The target is a protein containing a short chain dehydrogenase-like proteobacteria domain. Its site combines a helical surface with neighbouring strand and loop residues.

Target sequence: MTLAQYHVSDLPEGPLQASAVFFAGHLDAVREAMGKGDLVIVLPPAGPDHTDWRQSLARDLARDAAPTRVNVIGAGDETQCRALIGYLAGAKGVTGHYAQTHD

The starting design is a 66-residue helical minibinder: SKSKAERLDEFFEQVFNMHEENGGDPDDFLEYLEDVLEEAKDEEERRAIKRILKKYAKVYERERRQ

A model of the two together, with the target as the first chain:
């Protein structure tokens, strides 16, 4: 079983605007994807001022999707992103996490 | 600036902490690191991942003796 990925290529720099754009533009598609199985959401790189809304997103989606797993990653580095997706694919019970990849 | 090895250390510490927070089996984490090493092609990355694998193998060995 492969882990499905939902990639968001671009969001505004400010956390309030970024979260607003995510919910208005991507939430419906994400919920449809969650209906098909375990999901990882790949968001663009962001500074620490985005952590609160991204962590809350991961927790809220996982709660809504249970027992389907939903996790969120920040794509700061392509190699680390692939390694993290690989971990999540095999990590039974790991859900509701936001993890950053660093550079 | 941080070296590639330092960035990999920080990244895998994050993954380790996630694994431990969720009660993950030590053997599963070590197997994961072996898979990452097997797929890595860059020599600097391979050296760093080998060291990281040894680091966490020792962490788990120390925990089992307690």
């Amino acid at each position: 079983m492969t882990l499905a990925q939902y990639h968001v290529s671009d969001l505004p720099e400010g956390p309030l605007q970024a979260s607003a754009v995510f919910f208005a533009g991507h939430l419906d598609a994400v919920r449809e994807a969650m209906g098909k199985g375990d999901l990882v959401i790949v968001l663009p790189p962001a500074g620490p001022d985005h952590t609160d809304w991204r962590q809350s997103l991961a927790r809220d989606l996982a709660r809504d999707a249970a027992p389907t797993r939903v996790n969120v990653i920040g794509a700061g580095d392509e190699t680390q992103c692939r390694a993290l997706i690989g971990y999540l694919a095999g990590a039974k019970g790991v859900t509701g996490h936001y993890a950053q990849t660093h550079d | 600036s941080k070296s590639k090895a330092e960035r990999l250390d920080e990244f895998f510490e994050q993954v380790f902490n996630m694994h431990e927070e969720n009660g993950g089996d030590p053997d599963d984490f070590l197997e994961y690191l072996e898979d990452v090493l097997e797929e890595a092609k860059d020599e600097e990355e391979r050296r760093a991942i080998k060291r990281i694998l040894k680091k966490y193998a020792k962490v788990y060995e120390r925990e089992r003796r307690q």

All structures and binding outcomes here are computed predictions, not measurements. Residues numbered up to 66 below are the binder's, and higher numbers are the target's. Each mutant is made from, and compared with, the best design so far.

Binder Phe11 rests against target Gln80, Ala83 and Leu84, Glu21 grazes His97, and Tyr32 touches Tyr87 and hydrogen-bonds to Ala83's backbone. How would you characterise the impact of Phe11His + Glu21Val + Tyr32Trp on the bound state?

Result: The modelled bound state is destabilised. Trp32 keeps tyrosine's contacts and Val21 has no steady partner. His11 hydrogen-bonds to Gln80's backbone but loses Ala83. Its polar ring may suit this hydrophobic patch poorly, though no mutation is isolated.

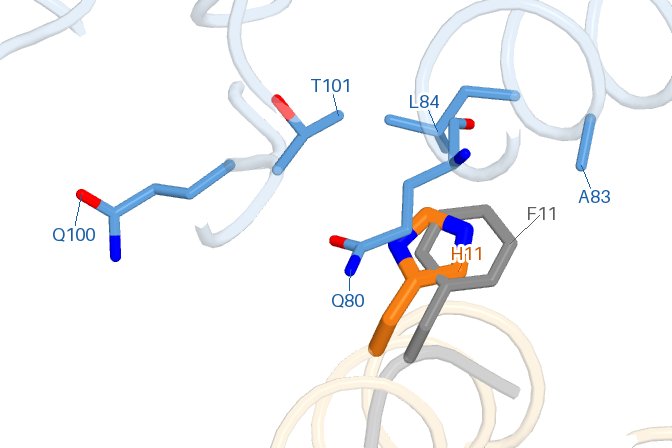
Phe11His near Gln80, Ala83 and Leu84, with the old side chain gray, the new one orange and target residues blue. Only one of the repeated predictions is pictured each time, with dashes for its possible hydrogen bonds; the text follows the consensus of the predictions, so the two can differ.

Glu10, in helix 1, has no lasting target contact. What does Glu10Asp do to complex formation?

Result: Complex formation is predicted to be favoured, and the mutation is kept. The shorter aspartate also lacks a partner, so contacts do not explain the gain.

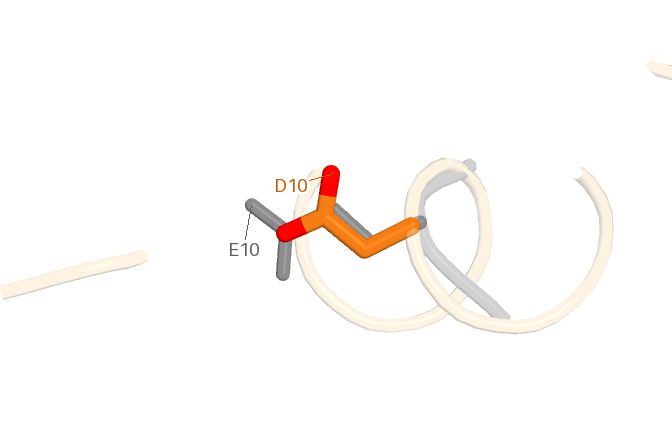
Glu10Asp, with no target residue nearby.

Lys58, in helix 3, lies off the interface. With Lys58Val, would the complex be more or less stable?

Result: About equally stable in the model, so it is not kept. Valine does not engage the target either.

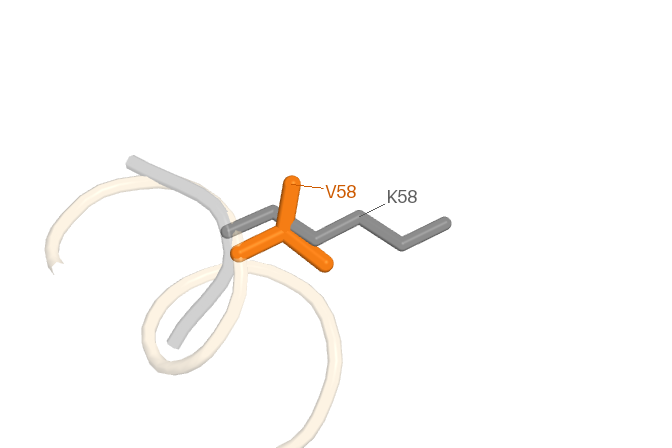
Lys58Val, with no target residue nearby.

Gln14 touches Ala99 and hydrogen-bonds to Gln100's backbone, Met18 lies against Tyr87, Val94 and His97, and Tyr32 bridges Ala83 and Tyr87. What happens to affinity with Gln14Ile + Met18Lys + Tyr32His?

Result: Predicted affinity falls sharply. No reliable bound arrangement emerges. Burying lysine's charge could be costly, but all three mutations may contribute.

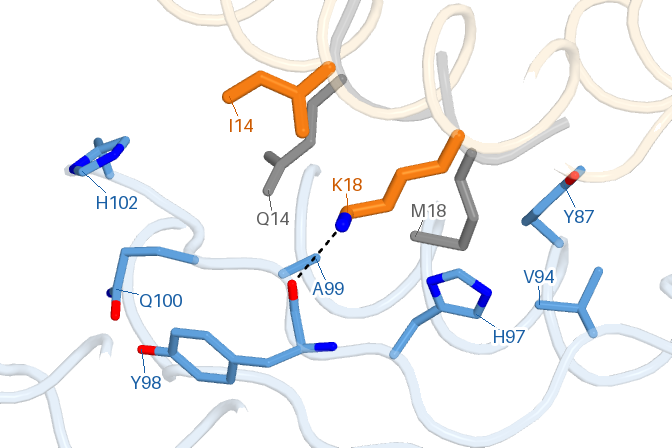
Met18Lys and Gln14Ile near Tyr87, Val94, His97 and Ala99.

Phe12 grazes Ala83, Met18 spans Tyr87, Val94 and His97, and Tyr32 meets Ala83 and Tyr87. How does Phe12Trp + Met18Val + Tyr32Phe affect the bound state?

Result: It is predicted to be greatly destabilised. Trp12 rests on Ala83, but the short Val18 reaches only His97, and Phe32 lacks the hydroxyl that bonded to Ala83. Either loss could matter.

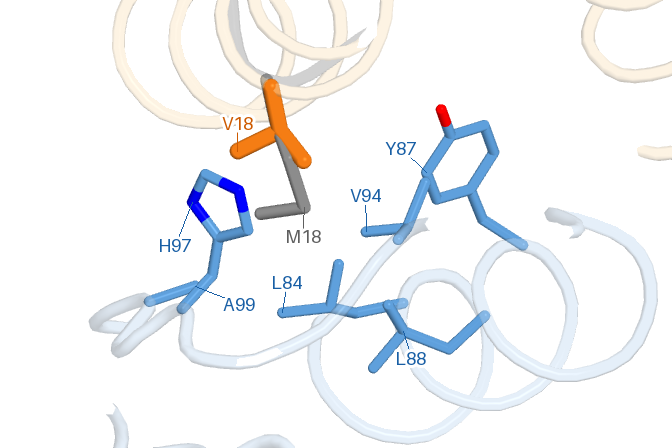
Met18Val near Tyr87, Val94 and His97.

Neither Ala40, in a loop, nor Lys58 steadily touches the target. What do you predict for complex formation with Ala40Leu + Lys58Val?

Result: It is predicted to be favoured, and both mutations carry forward. Leu40 brushes Thr79, while Glu45 comes near the like-charged Asp77. Since Lys58Val alone is neutral, the larger hydrophobic side chain at 40 probably helps, though its contact is light.

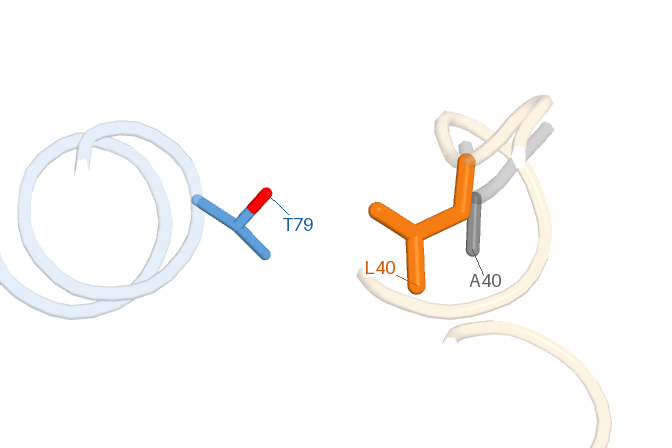
Ala40Leu near Thr79.

His19 lies against Tyr87 and hydrogen-bonds to it. Would His19Arg make the complex more or less stable?

Result: Far less stable, by prediction. The binder can no longer be placed with confidence, suggesting that long, charged arginine cannot replace the compact ring beside Tyr87.

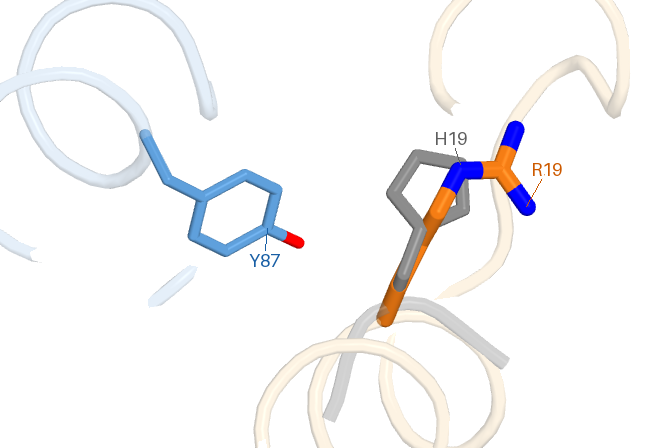
His19Arg near Tyr87.

Lys50, in helix 3, has no steady target partner. What happens to affinity when Lys50Arg is introduced?

Result: Predicted affinity holds steady, and Lys50 stays. Arginine preserves the charge and likewise remains off the interface.

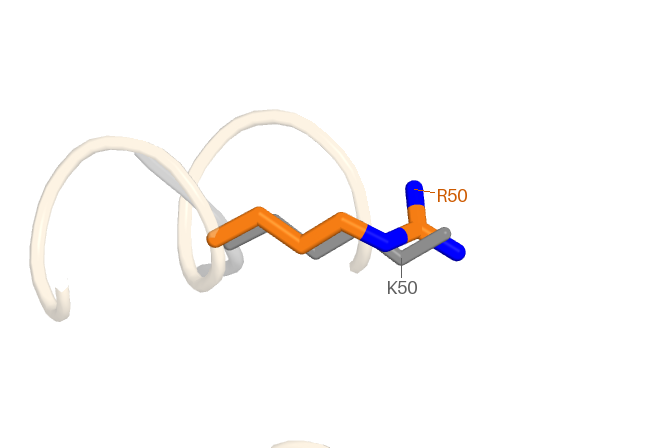
Lys50Arg, with no target residue nearby.

Neighbouring Ile49 also lacks target contact. How would you characterise the impact of Ile49Leu on the bound state?

Result: The modelled bound state is essentially unaltered, and the mutation is not adopted. The similarly hydrophobic leucine makes no contact, and a new one between Val36 and Ala83 brings no evident benefit.

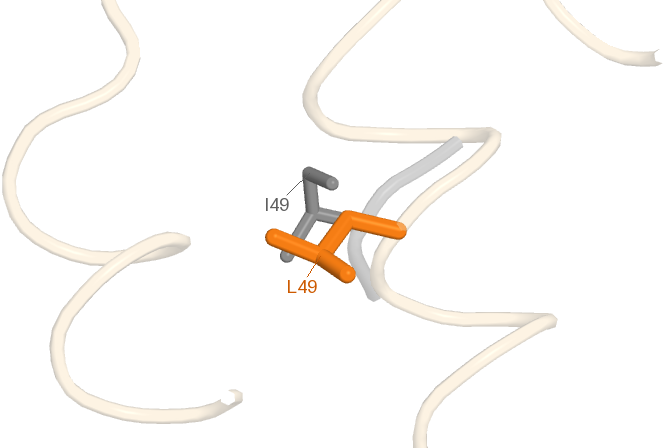
Ile49Leu, with no target residue nearby.

Glu21, in helix 1, only grazes His97. What does Glu21Pro do to complex formation?

Result: It is predicted to be strongly disfavoured. Pro21 has no steady partner and Asn22 loses its hydrogen bond to His97, although Arg7 gains one to Asp103's backbone. Proline, lacking a backbone NH, probably distorts the helix.

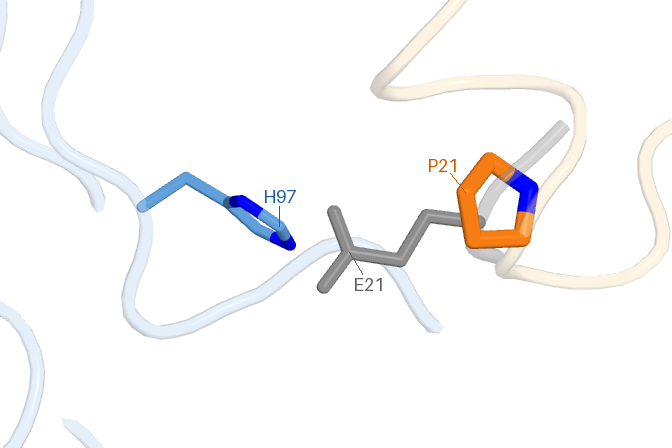
Glu21Pro near His97.

Arg7 brushes Gln80, His102 and Asp103, Leu8 brushes Thr79 and Gln80, and Phe11 sits against Gln80, Ala83, Leu84 and Thr101. Would Arg7Ile + Leu8Tyr + Phe11Ile make the complex more or less stable?

Result: Much less stable in the model. Ile7 meets Asp77 and Gln80, and Tyr8 meets Thr79, but Ile11 misses Thr101 and Glu45 loses its hydrogen bond to Thr79. Removing the ring at 11 is one possible cause.

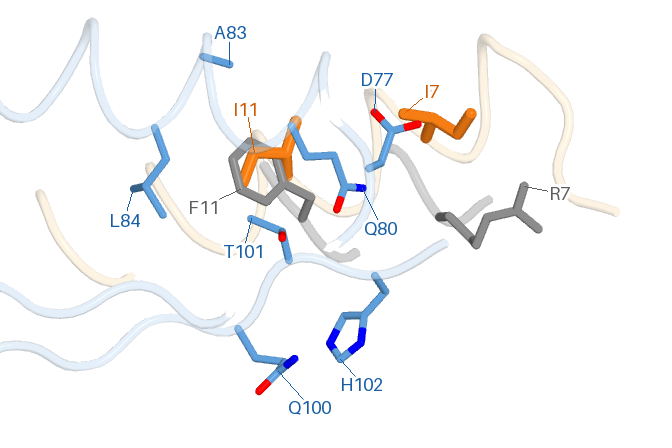
Phe11Ile and Arg7Ile near Asp77, Gln80, Ala83 and Leu84.

Val15 touches Tyr87, Asn22 touches Val94 and hydrogen-bonds to His97, and Glu45 bonds to Thr79. What happens to affinity with Val15Ile + Asn22Gln + Glu45Asp?

Result: Predicted affinity falls steeply. Ile15 adds Leu84, Gln22 trades the His97 bond for bonds to Tyr87 and Gly93's backbone, and Asp45 loses the target. Each mutation preserves chemistry, so side-chain length may matter at one or more of these positions.

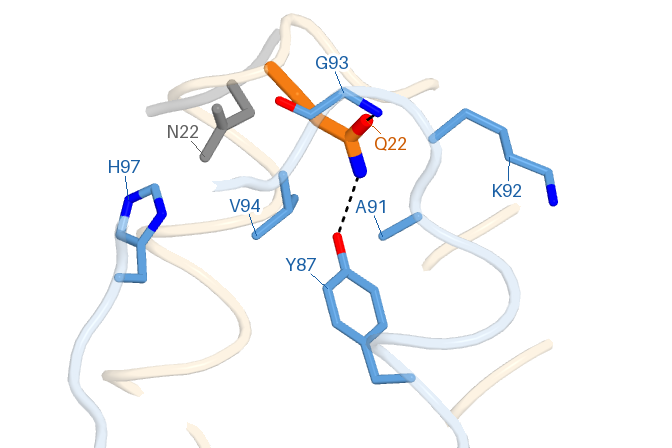
Asn22Gln near Tyr87, Gly93, Val94 and His97.

Met18 nestles among Tyr87, Val94 and His97. What is the impact of Met18Phe on the bound state?

Result: It is predicted to be destabilised. Phe18 keeps those partners, but Gln14 loses Ala99 and Asn22 its bond to His97. The rigid, bulky ring may push its neighbours out of position.

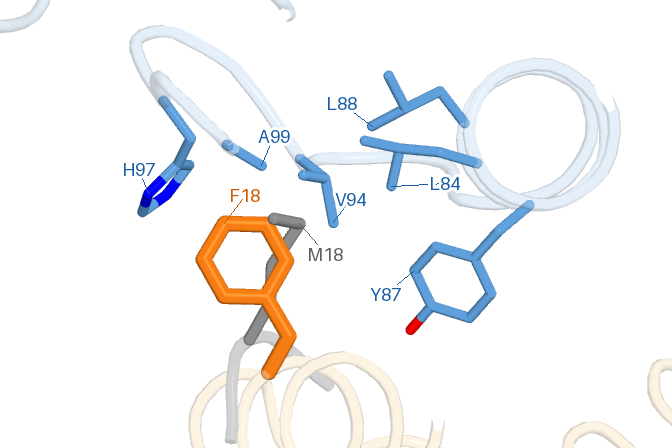
Met18Phe near Tyr87, Val94 and His97.

Leu8 skims Thr79 and Gln80, Phe12 touches Ala83, and Tyr32 engages Ala83 and Tyr87. What do you predict for complex formation with Leu8Phe + Phe12Leu + Tyr32His?

Result: It is expected to be strongly disfavoured. The model finds no dependable placement. Histidine may be too short for tyrosine's backbone bond, but its effect is not isolated.

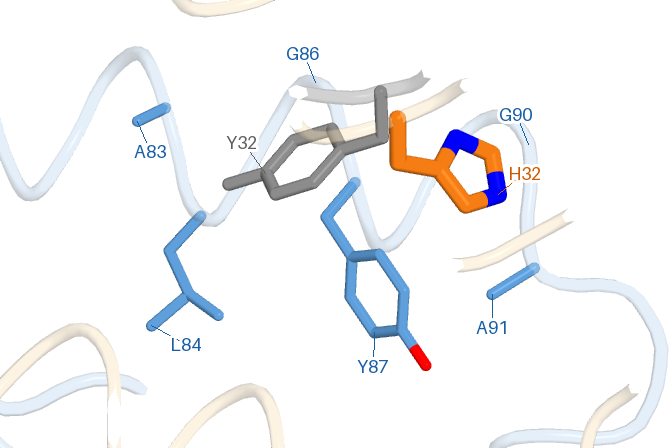
Tyr32His near Ala83, Gly86 and Tyr87.

Leu8 lightly meets Thr79 and Gln80, while His19 and Tyr32 both lean on Tyr87. Would Leu8Phe + His19Arg + Tyr32Leu leave the complex more or less stable?

Result: Far less stable, by prediction. The bound arrangement is again uncertain. His19Arg alone does the same, so little can be inferred about the other two.

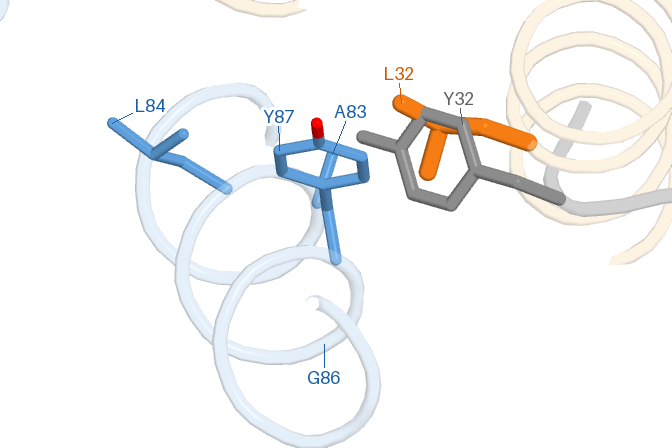
Tyr32Leu near Ala83 and Tyr87.

Phe11 covers Gln80, Ala83, Leu84 and Thr101, Glu21 grazes His97, and Leu40 brushes Thr79. What happens to affinity with Phe11Gln + Glu21Arg + Leu40Phe?

Result: Computed affinity falls sharply. Arg21 hydrogen-bonds to His97 and Phe40 rests on Thr79, but Glu45 loses Thr79 and Gln11 retains only Thr101. Lost hydrophobic packing at 11 plausibly contributes.

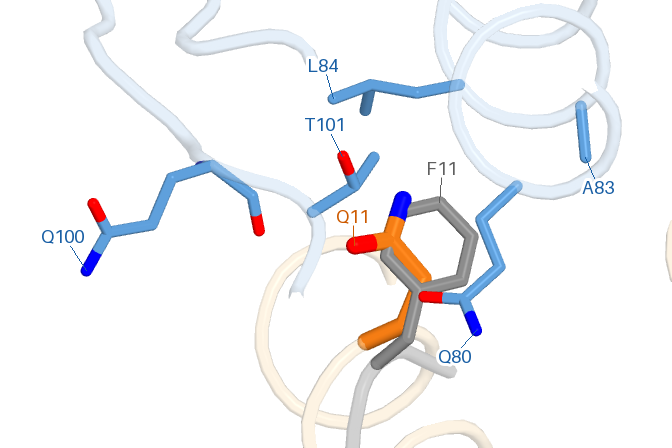
Phe11Gln near Gln80, Ala83, Leu84 and Thr101.

Gln14 touches Ala99 and bonds to Gln100's backbone, while Arg46 and Ile49 lie off the interface. How does Gln14Met + Arg46Lys + Ile49Leu affect the bound state?

Result: The modelled bound state is stabilised, and all three carry forward. Met14 keeps Ala99 without the hydrogen bond, Lys46 and Leu49 make no contact, and Val36 replaces Phe12 against Ala83. Methionine may suit nonpolar Ala99, but only Ile49Leu has been tried alone, so credit is uncertain.

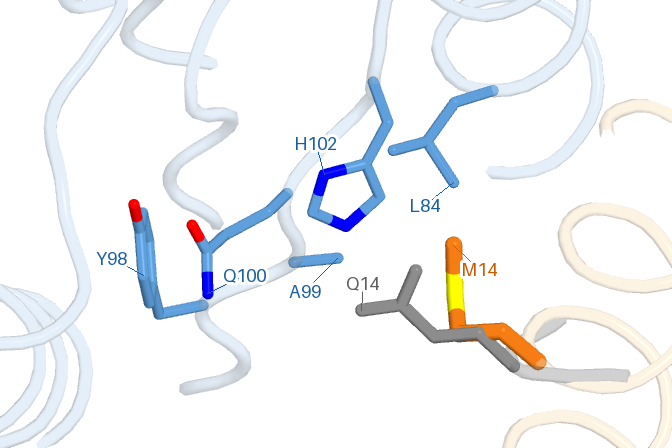
Gln14Met near Ala99 and Gln100.

Arg51, in helix 3, has no lasting target contact. What does Arg51Ala do to complex formation?

Result: It is predicted to leave complex formation about the same, and is not kept. Alanine also makes no contact, suggesting this charge is dispensable.

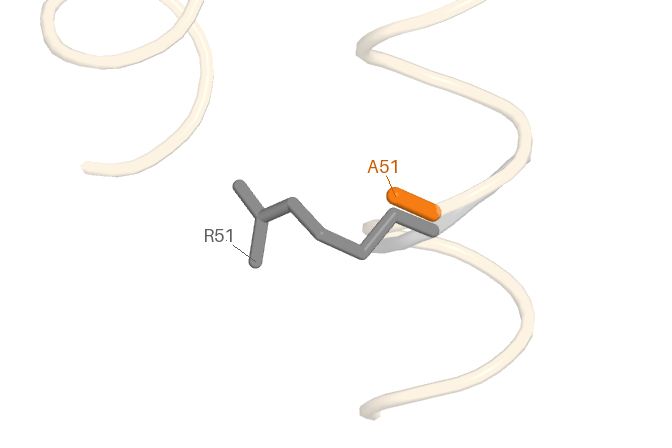
Arg51Ala, with no target residue nearby.

Met18 still meets Tyr87, Val94 and His97. With Met18Leu, would the complex be more or less stable?

Result: About equally stable in the model, so Met18 stays. Leucine keeps all three partners, probably because it resembles methionine in size and hydrophobicity.

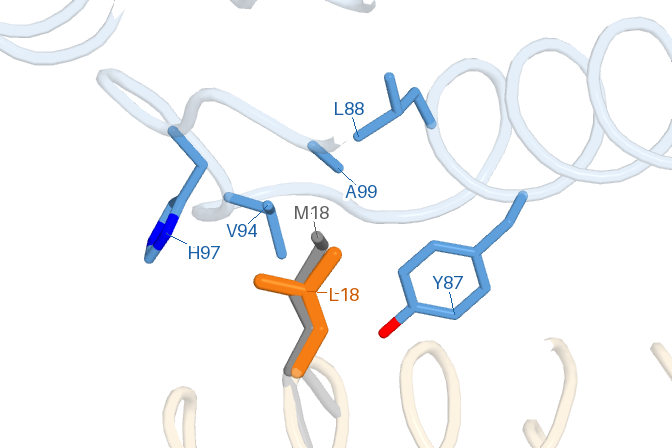
Met18Leu near Tyr87, Val94 and His97.

The best design overall, predicted to bind far better than the start, carries Glu10Asp + Gln14Met + Ala40Leu + Arg46Lys + Ile49Leu + Lys58Val: SKSKAERLDDFFEMVFNMHEENGGDPDDFLEYLEDVLEELKDEEEKRALKRILKKYAVVYERERRQ

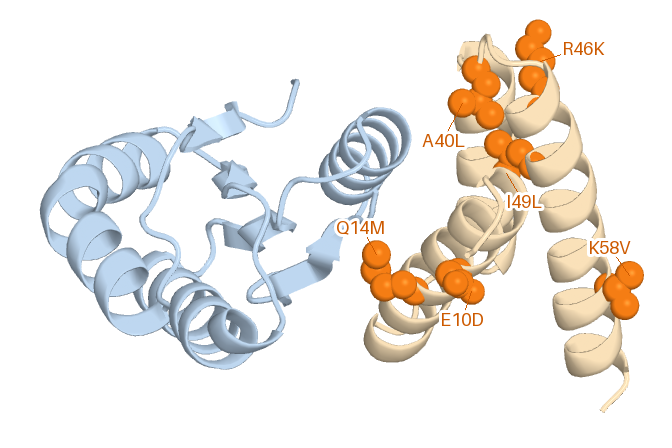
The final complex, with the target pale blue, the binder pale orange and side chains that differ from the start as orange spheres.

Against this target, the predictions favour a hydrophobic face on binder helix 1: phenylalanine at 11 against Gln80, Ala83 and Leu84, valine at 15 against Tyr87, and methionine or leucine at 18 among Tyr87, Val94 and His97. Around it, the favoured designs keep hydrogen bonds from His19 to Tyr87, Asn22 to His97, Tyr32 to Ala83's backbone and Glu45 to Thr79. Apart from positions 18 and 19, these preferences rest on combined mutations. The predictions also favour aspartate at 10, probably leucine at 40 and possibly methionine at 14. They argue against phenylalanine at 18, arginine at 19 and proline at 21 and, less certainly, against smaller or polar residues at 11 or replacing Tyr32.